Student: One glutamate stands out on this target, the cyclophilin-type PPIase domain of a protein from an unclassified Phytomonas. It sits on a strand, with several side chains of a 79-residue minibinder gathered around it.
The target: MPMKKQPSKLKPVLTPRVEQGIRSFTLSFFSGSELIGLLAIELSYIEAPKTCEMFTQYCTFQNTTEKAKNKQYLYKNCPIKRFTNTGIQTGEVTPQPKPVPIADLEAEIGRVPHHLGVLSLCRSANSFDGSQFFICLTDDVNEISYLNSSHIAFARIVEGFDVISKLKESILPYVGDDGVVDSSCQVCLSEIVAQISDRGCK
The starting binder: MADEEIEEFLRTARRYMTPRQFQRFLRAFDDFMRDFDREDIEKAFLQVIKARDGGMVFYLLFETTDGQRFVFRYRVRRR

Predicted structure:
């Protein structure tokens, strides 16, 4: 009997050359049917390998359509959950993956310093979220110190910084006093796409 | 049907590129688009931004009929 957990086939690990620094991930943000903009990020695989692997498994690889067809555990149409001075929270996949015990990832805490424009894994007191992250928007020294002692920054924005301002403007009308974004907000993270063939001189 | 948006993307790329750059761009774009049936592309969006080195980055985001979205990204150096 075939094992139920075995995927249709295991994808071969990409060669180190393909994975090392030549790949980027593109986040697309929409408000309803209107594109707000695209952000490109680079992952910090060396400093936060386990967190980056967790993140990557929910991304769409453009040469692999089977994951997108299944539509399970994908960054697709993720709502904006919270907007505060610390950042913009999104990335809730459906169904929700299990929270990750702190002990499983604690070696990665603070290895990438937090700053404006990093992506950081969300957490509670007892666990890291399985998929949710925030785009860091704070440069306050005390908040940065706290985040570096408690959170895992795992990526940084490298293109499309002006999209952040558009995001803030689009989300702000739906933000309650506690920073929670009302469910009527149509702003979402539509998808995260891994770009394999992006070459300036191809 | 995203033919108009794709056509605008190509016109925009041509405007910012030398003929040799545009030829290389077209080769990359055609290679990427080979994996898609044109009939299945319903929506497309373009974004052009300035790269850190002063060059340009061209994005085409498109959606297929099954609701999946794909991104073509191409960077050119400053002219």
């Amino acid at each position: 009997m075939p094992m139920k957990k075995q995927p249709s086939k295991l994808k071969p690990v990409l060669t180190p050359r393909v994975e090392q620094g030549i790949r980027s991930f593109t986040l697309s943000f929409f408000s309803g049917s209107e594109l707000i903009g695209l952000l490109a990020i680079e992952l910090s695989y060396i400093e936060a390998p386990k967190t980056c692997e967790m993140f990557t498994q929910y991304c769409t690889f453009q040469n692999t359509t089977e994951k997108a067809k299944n539509k399970q555990y994908l960054y697709k149409n993720c709502p904006i959950k919270r907007f505060t001075n610390t950042g913009i929270q999104t990335g809730e996949v459906t169904p929700q993956p299990k929270p990750v015990p702190i002990a499983d990832l604690e070696a990665e805490i603070g290895r990438v310093p937090h700053h404006l424009g990093v992506l950081s894994l969300c957490r509670s007191a007892n666990s890291f979220d399985g998929s949710q992250f925030f785009i860091c928007l704070t440069d306050d020294v005390n908040e940065i110190s706290y985040l570096n002692s408690s959170h895992i920054a795992f990526a940084r924005i490298v293109e499309g910084f002006d999209v952040i301002s558009k995001l803030k403007e689009s989300i702000l009308p739906y933000v309650g006093d506690d920073g929670v974004v009302d469910s009527s907000c149509q702003v979402c993270l539509s998808e995260i796409v891994a770009q394999i063939s992006d070459r300036g001189c191809k | 049907m995203a033919d108009e948006e794709i056509e605008e993307f190509l016109r925009t790329a041509r405007r910012y590129m030398t003929p040799r750059q545009f030829q290389r761009f077209l080769r990359a774009f055609d290679d990427f688009m080979r994996d898609f049936d044109r009939e299945d592309i319903e929506k497309a969006f373009l974004q052009v931004i300035k790269a850190r080195d002063g060059g340009m980055v061209f994005y085409l985001l498109f959606e297929t009929t099954d609701g999946q979205r794909f991104v073509f990204r191409y960077r050119v150096r400053r002219r």

Tutor: That is target E159, and the binder meets it with a three-stranded sheet. Every structure and change in binding here is computed, not measured.

Student: Binder F70, on strand 3, rests against target Q62. Briefly: F70→Y and predicted binding?

Tutor: No real effect, so the starting design remains the running best. The tyrosine only grazes Q62, but it keeps the six-membered aromatic ring, which may be enough.

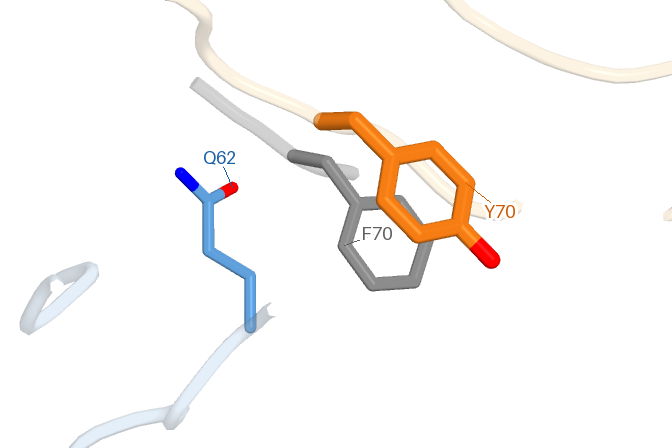
F70→Y beside target Q62, with the old side chain gray, the new one orange and target residues blue. Dashes in these pictures mark polar contacts in a single prediction; the discussion ignores those that don't recur across predictions.

Student: Binder Y59, on strand 2, lies against target L38 and hydrogen-bonds to E159. Is Y59→R a predicted upgrade?

Tutor: No, a large downgrade, with no reliable binding pose. Arginine could in principle pair with a glutamate, but it probably cannot replace a flat ring against the leucine.

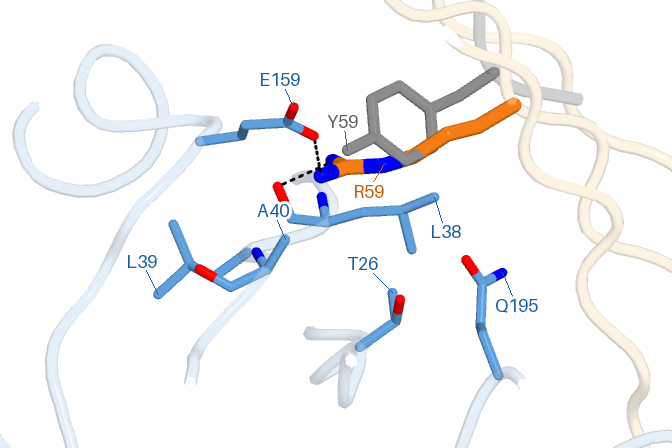
Y59→R among target T26, L38, A40 and E159.

Student: Binder D35, in a loop, has no stable contact, while R69, on strand 3, touches target F30 and hydrogen-bonds to S190. Would one expect D35→R/R69→P to bind less well than the running best?

Tutor: No, better binding is predicted, and this becomes the running best. The pose shifts: P69 nestles against target T60, E191 and V193, and R35 brushes target N63. Binder F32 leaves Q62, and binder E63 ends up near target E191, like charge against like. The compact proline may fit this patch well, though the two mutations share the credit.

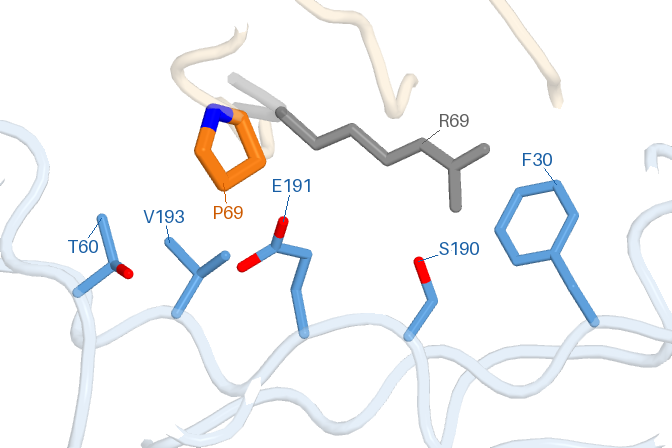
R69→P with target F30, T60, S190, E191 and V193.

Student: Binder R73, on strand 3, forms a salt bridge with E159, and the binder's loop residue R79 has no steady partner. Predicted gain, loss or no change from R73→W/R79→N?

Tutor: A large loss, and no trustworthy pose. Removing the salt bridge is the likelier cause, but this round cannot separate the two.

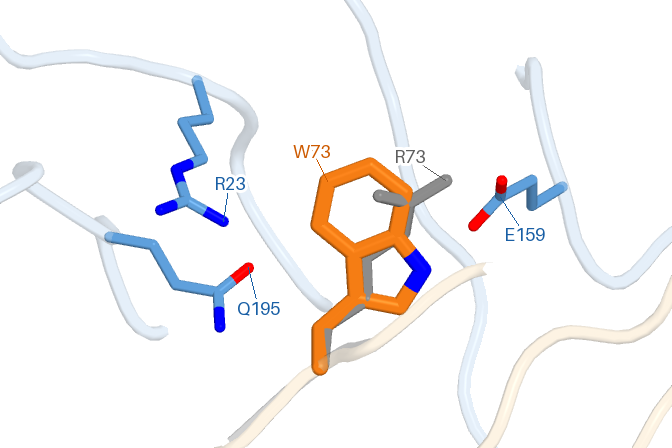
R73→W, laid onto the earlier design's pose, near target R23, E159 and Q195.

Student: Binder L46, on strand 1, just reaches target L35, and F70 still leans on Q62. Briefly: L46→W/F70→Q and modelled binding?

Tutor: Impairs it badly. Both new side chains hardly touch those partners. Binder I49 slips from target E159 to G160, and binder V71 loses target T26. The added bulk or the missing ring might unsettle the sheet.

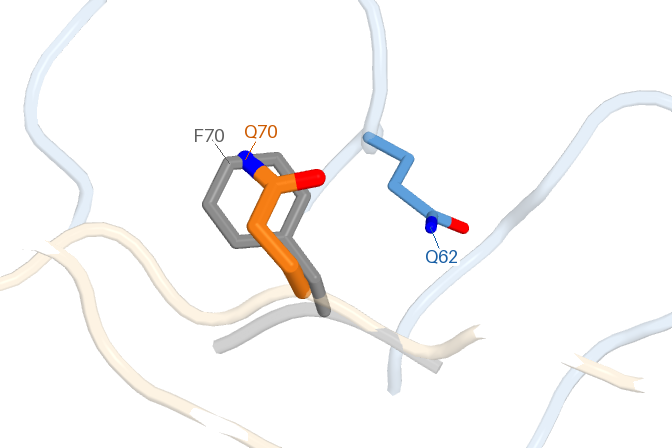
F70→Q next to target Q62.

Student: On strand 2, binder L61 sits against target F30, and R73 pairs with E159. Is L61→M/R73→V an upgrade in the predictions?

Tutor: No, a steep downgrade, without a dependable pose. Valine is short and uncharged, so it cannot keep the salt bridge. The methionine's share is unknown.

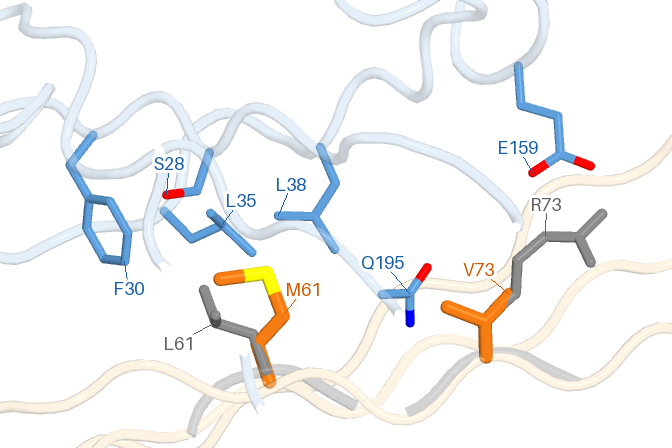
L61→M/R73→V, laid onto the earlier design's pose, with target F30, L38 and E159.

Student: Binder E63, on strand 2, lies close to target E191. Would one expect E63→R to weaken binding?

Tutor: No, stronger binding is expected, and it is the new running best. R63 makes a salt bridge with E191 and a hydrogen bond to target S190. Turning repulsion into attraction plausibly explains the gain.

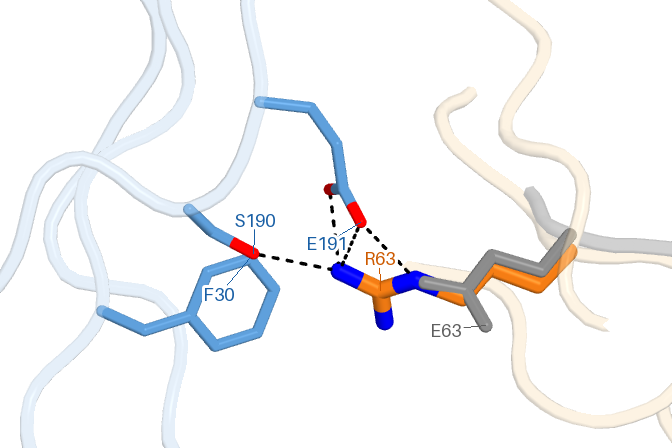
E63→R with target F30, S190 and E191.

Student: Now R73→W alone, replacing the arginine that bridges to E159. Computed gain, loss or no change?

Tutor: A heavy loss. The tryptophan only skims target Q195. Binder R75 picks up a salt bridge with E159 and I49 meets G160, but that does not compensate. With the mutation isolated, it appears that the positive charge is needed at position 73 itself.

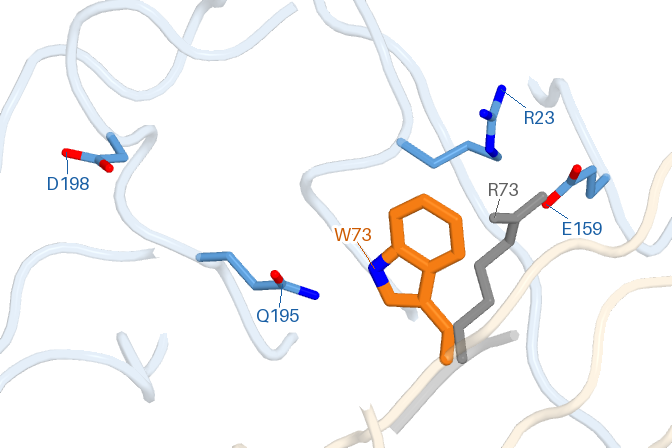
R73→W among target R23, E159, Q195 and D198.

Student: Back to binder F70, against Q62. Briefly: F70→H and predicted binding?

Tutor: Impairs it. Histidine scarcely reaches Q62, and binder R63 loses its hydrogen bond to S190, although R35 gains one to target N63. Tyrosine also loosened the Q62 contact without harm, so that contact alone doesn't explain the result. A larger, less polar ring may simply suit the position.

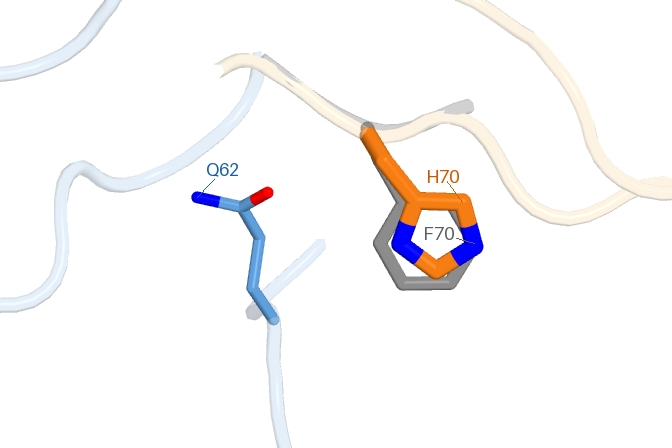
F70→H beside target Q62.

Student: Binder I49, on strand 1, presses on E159, as F70 does on Q62. Is I49→S/F70→H a modelled upgrade?

Tutor: No, a downgrade. S49 merely brushes G160, and H70 brushes Q62. New hydrogen bonds, from binder R35 to target N63 and from the binder's V71 backbone to target Q195, don't rescue it. Histidine already hurt alone, so the serine's effect is unclear.

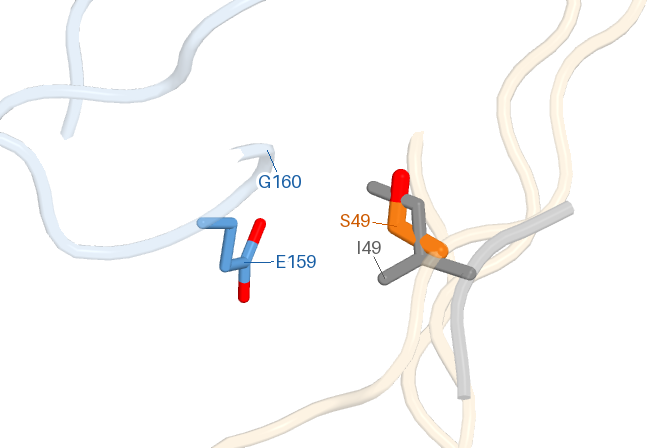
I49→S near target E159 and G160.

Student: Binder Y59 has its ring on L38 and its hydrogen bond to E159. Would one expect Y59→F to bind less well than the running best?

Tutor: Yes, weaker binding is predicted. F59 touches target T26, L38 and A40, and binder R75 bridges to E159, but the hydroxyl's hydrogen bond is gone. Arginine fared far worse here, which suggests that both ring and hydroxyl count.

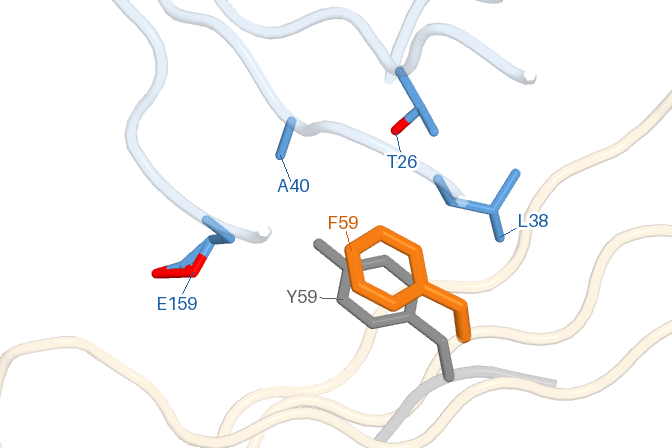
Y59→F with target T26, L38, A40 and E159.

Student: Binder P69 is tucked against target T60, E191 and V193. Predicted gain, loss or no change from P69→I?

Tutor: Loss. Of those three, isoleucine keeps only E191, adding a backbone hydrogen bond to it. Binder G67 and V71 gain backbone bonds too, but R63 loses both S190 and its salt bridge with E191. Proline's rigid ring may hold this region where R63 can reach.

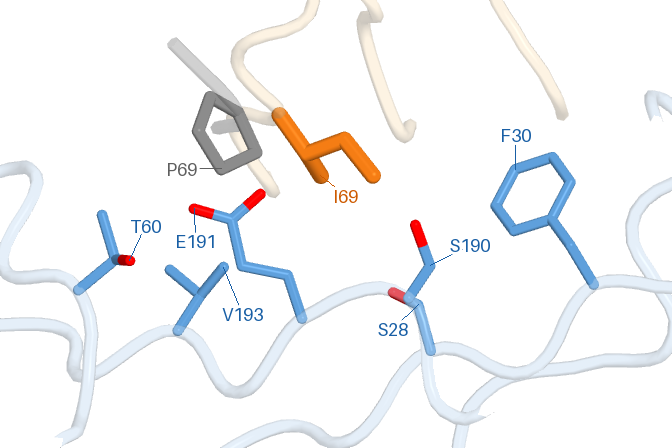
P69→I among target F30, T60, S190, E191 and V193.

Student: Y59→F/F70→H alters the binder's rings at L38 and E159 and at Q62. Briefly: what happens to modelled binding?

Tutor: The pair impairs it, as each did separately. F59 again meets T26, L38 and A40 without bonding to E159, and H70 hardly touches Q62. Binder R63 also comes near target K76, another positive charge. Hydrogen bonds from binder R35 and R73 to target N63 and S24 apparently cannot offset this.

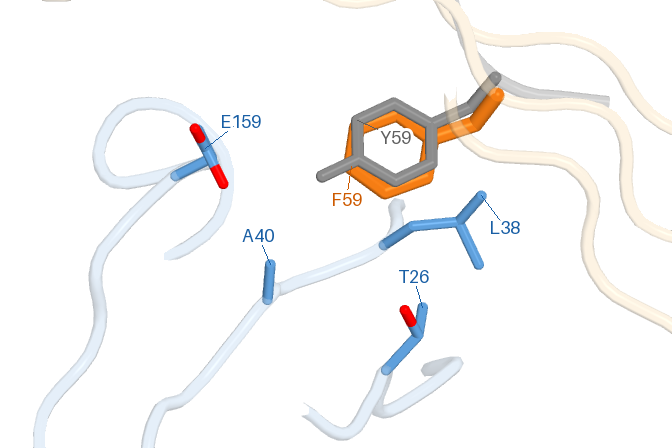
Y59→F near target T26, L38, A40 and E159.

Student: Binder K43 and K50, on strand 1, make no lasting target contact. Is K43→Q/K50→P a predicted upgrade?

Tutor: Yes, an upgrade, and the new running best. Neither new residue holds on to the target. Elsewhere, binder Y59 now lies against E159, and R63 settles on target F30 while giving up S190. The effect is presumably indirect, perhaps through the strand's shape or the reduced positive charge, and neither mutation can be singled out.

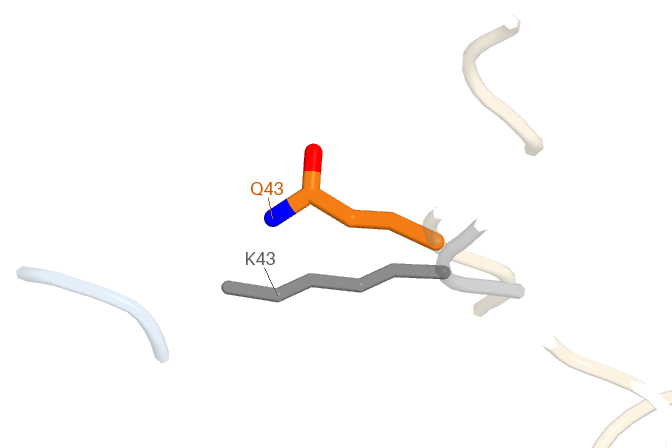
K43→Q, with no target residue close enough to draw.

Student: Binder I49 still presses on E159. Is I49→S alone predicted to bind less well than the running best?

Tutor: Yes, weaker binding is expected. The serine only grazes target D162, and the pose shifts. Binder Q47 meets target G37 and binder D66 pairs with target K67, but Y59 no longer lies against E159. Isoleucine's bulk probably helps seat the sheet over the glutamate.

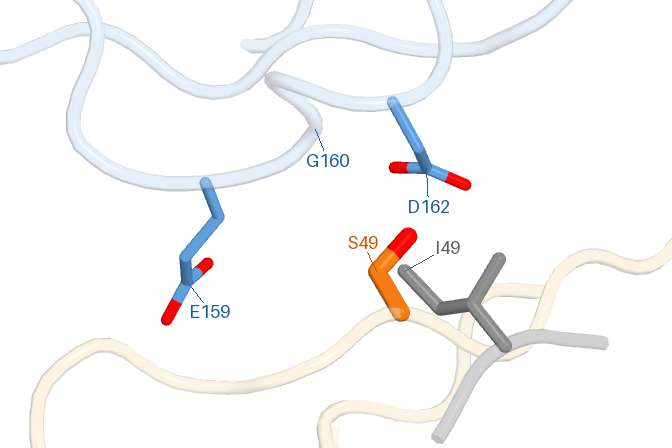
I49→S with target E159, G160 and D162.

Student: Which design is best overall?

Tutor: The one carrying D35→R/K43→Q/K50→P/E63→R/R69→P. It is predicted to bind far better than the start, with a confidently modelled interface.
Its sequence: MADEEIEEFLRTARRYMTPRQFQRFLRAFDDFMRRFDREDIEQAFLQVIPARDGGMVFYLLFRTTDGQPFVFRYRVRRR

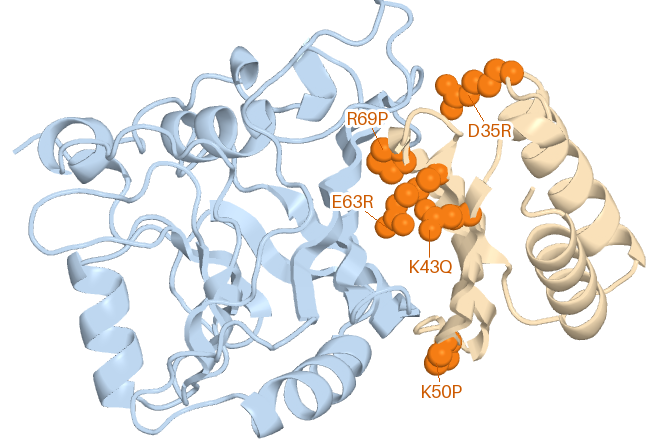
The final complex, target pale blue and binder pale orange, with side chains that differ from the start as orange spheres.

Student: So what does this target want from a binder?

Tutor: The predictions favor surrounding target E159 with an arginine at binder position 73 for the salt bridge, a tyrosine at 59 for its ring and hydrogen bond, and a bulky nonpolar isoleucine at 49. Near target E191 they favor arginine at 63 and proline at 69, and beside target Q62, phenylalanine or tyrosine at 70.

Binder F45, Q47, V57, L61 and V71 complete the modelled interface, largely over target T26, F30, L35, L38, E159 and V193, though none is varied alone.

The predictions disfavor an acid facing E191, tryptophan at 73, arginine or phenylalanine at 59, serine at 49, isoleucine at 69 and histidine at 70. New hydrogen bonds elsewhere do not make up for those substitutions.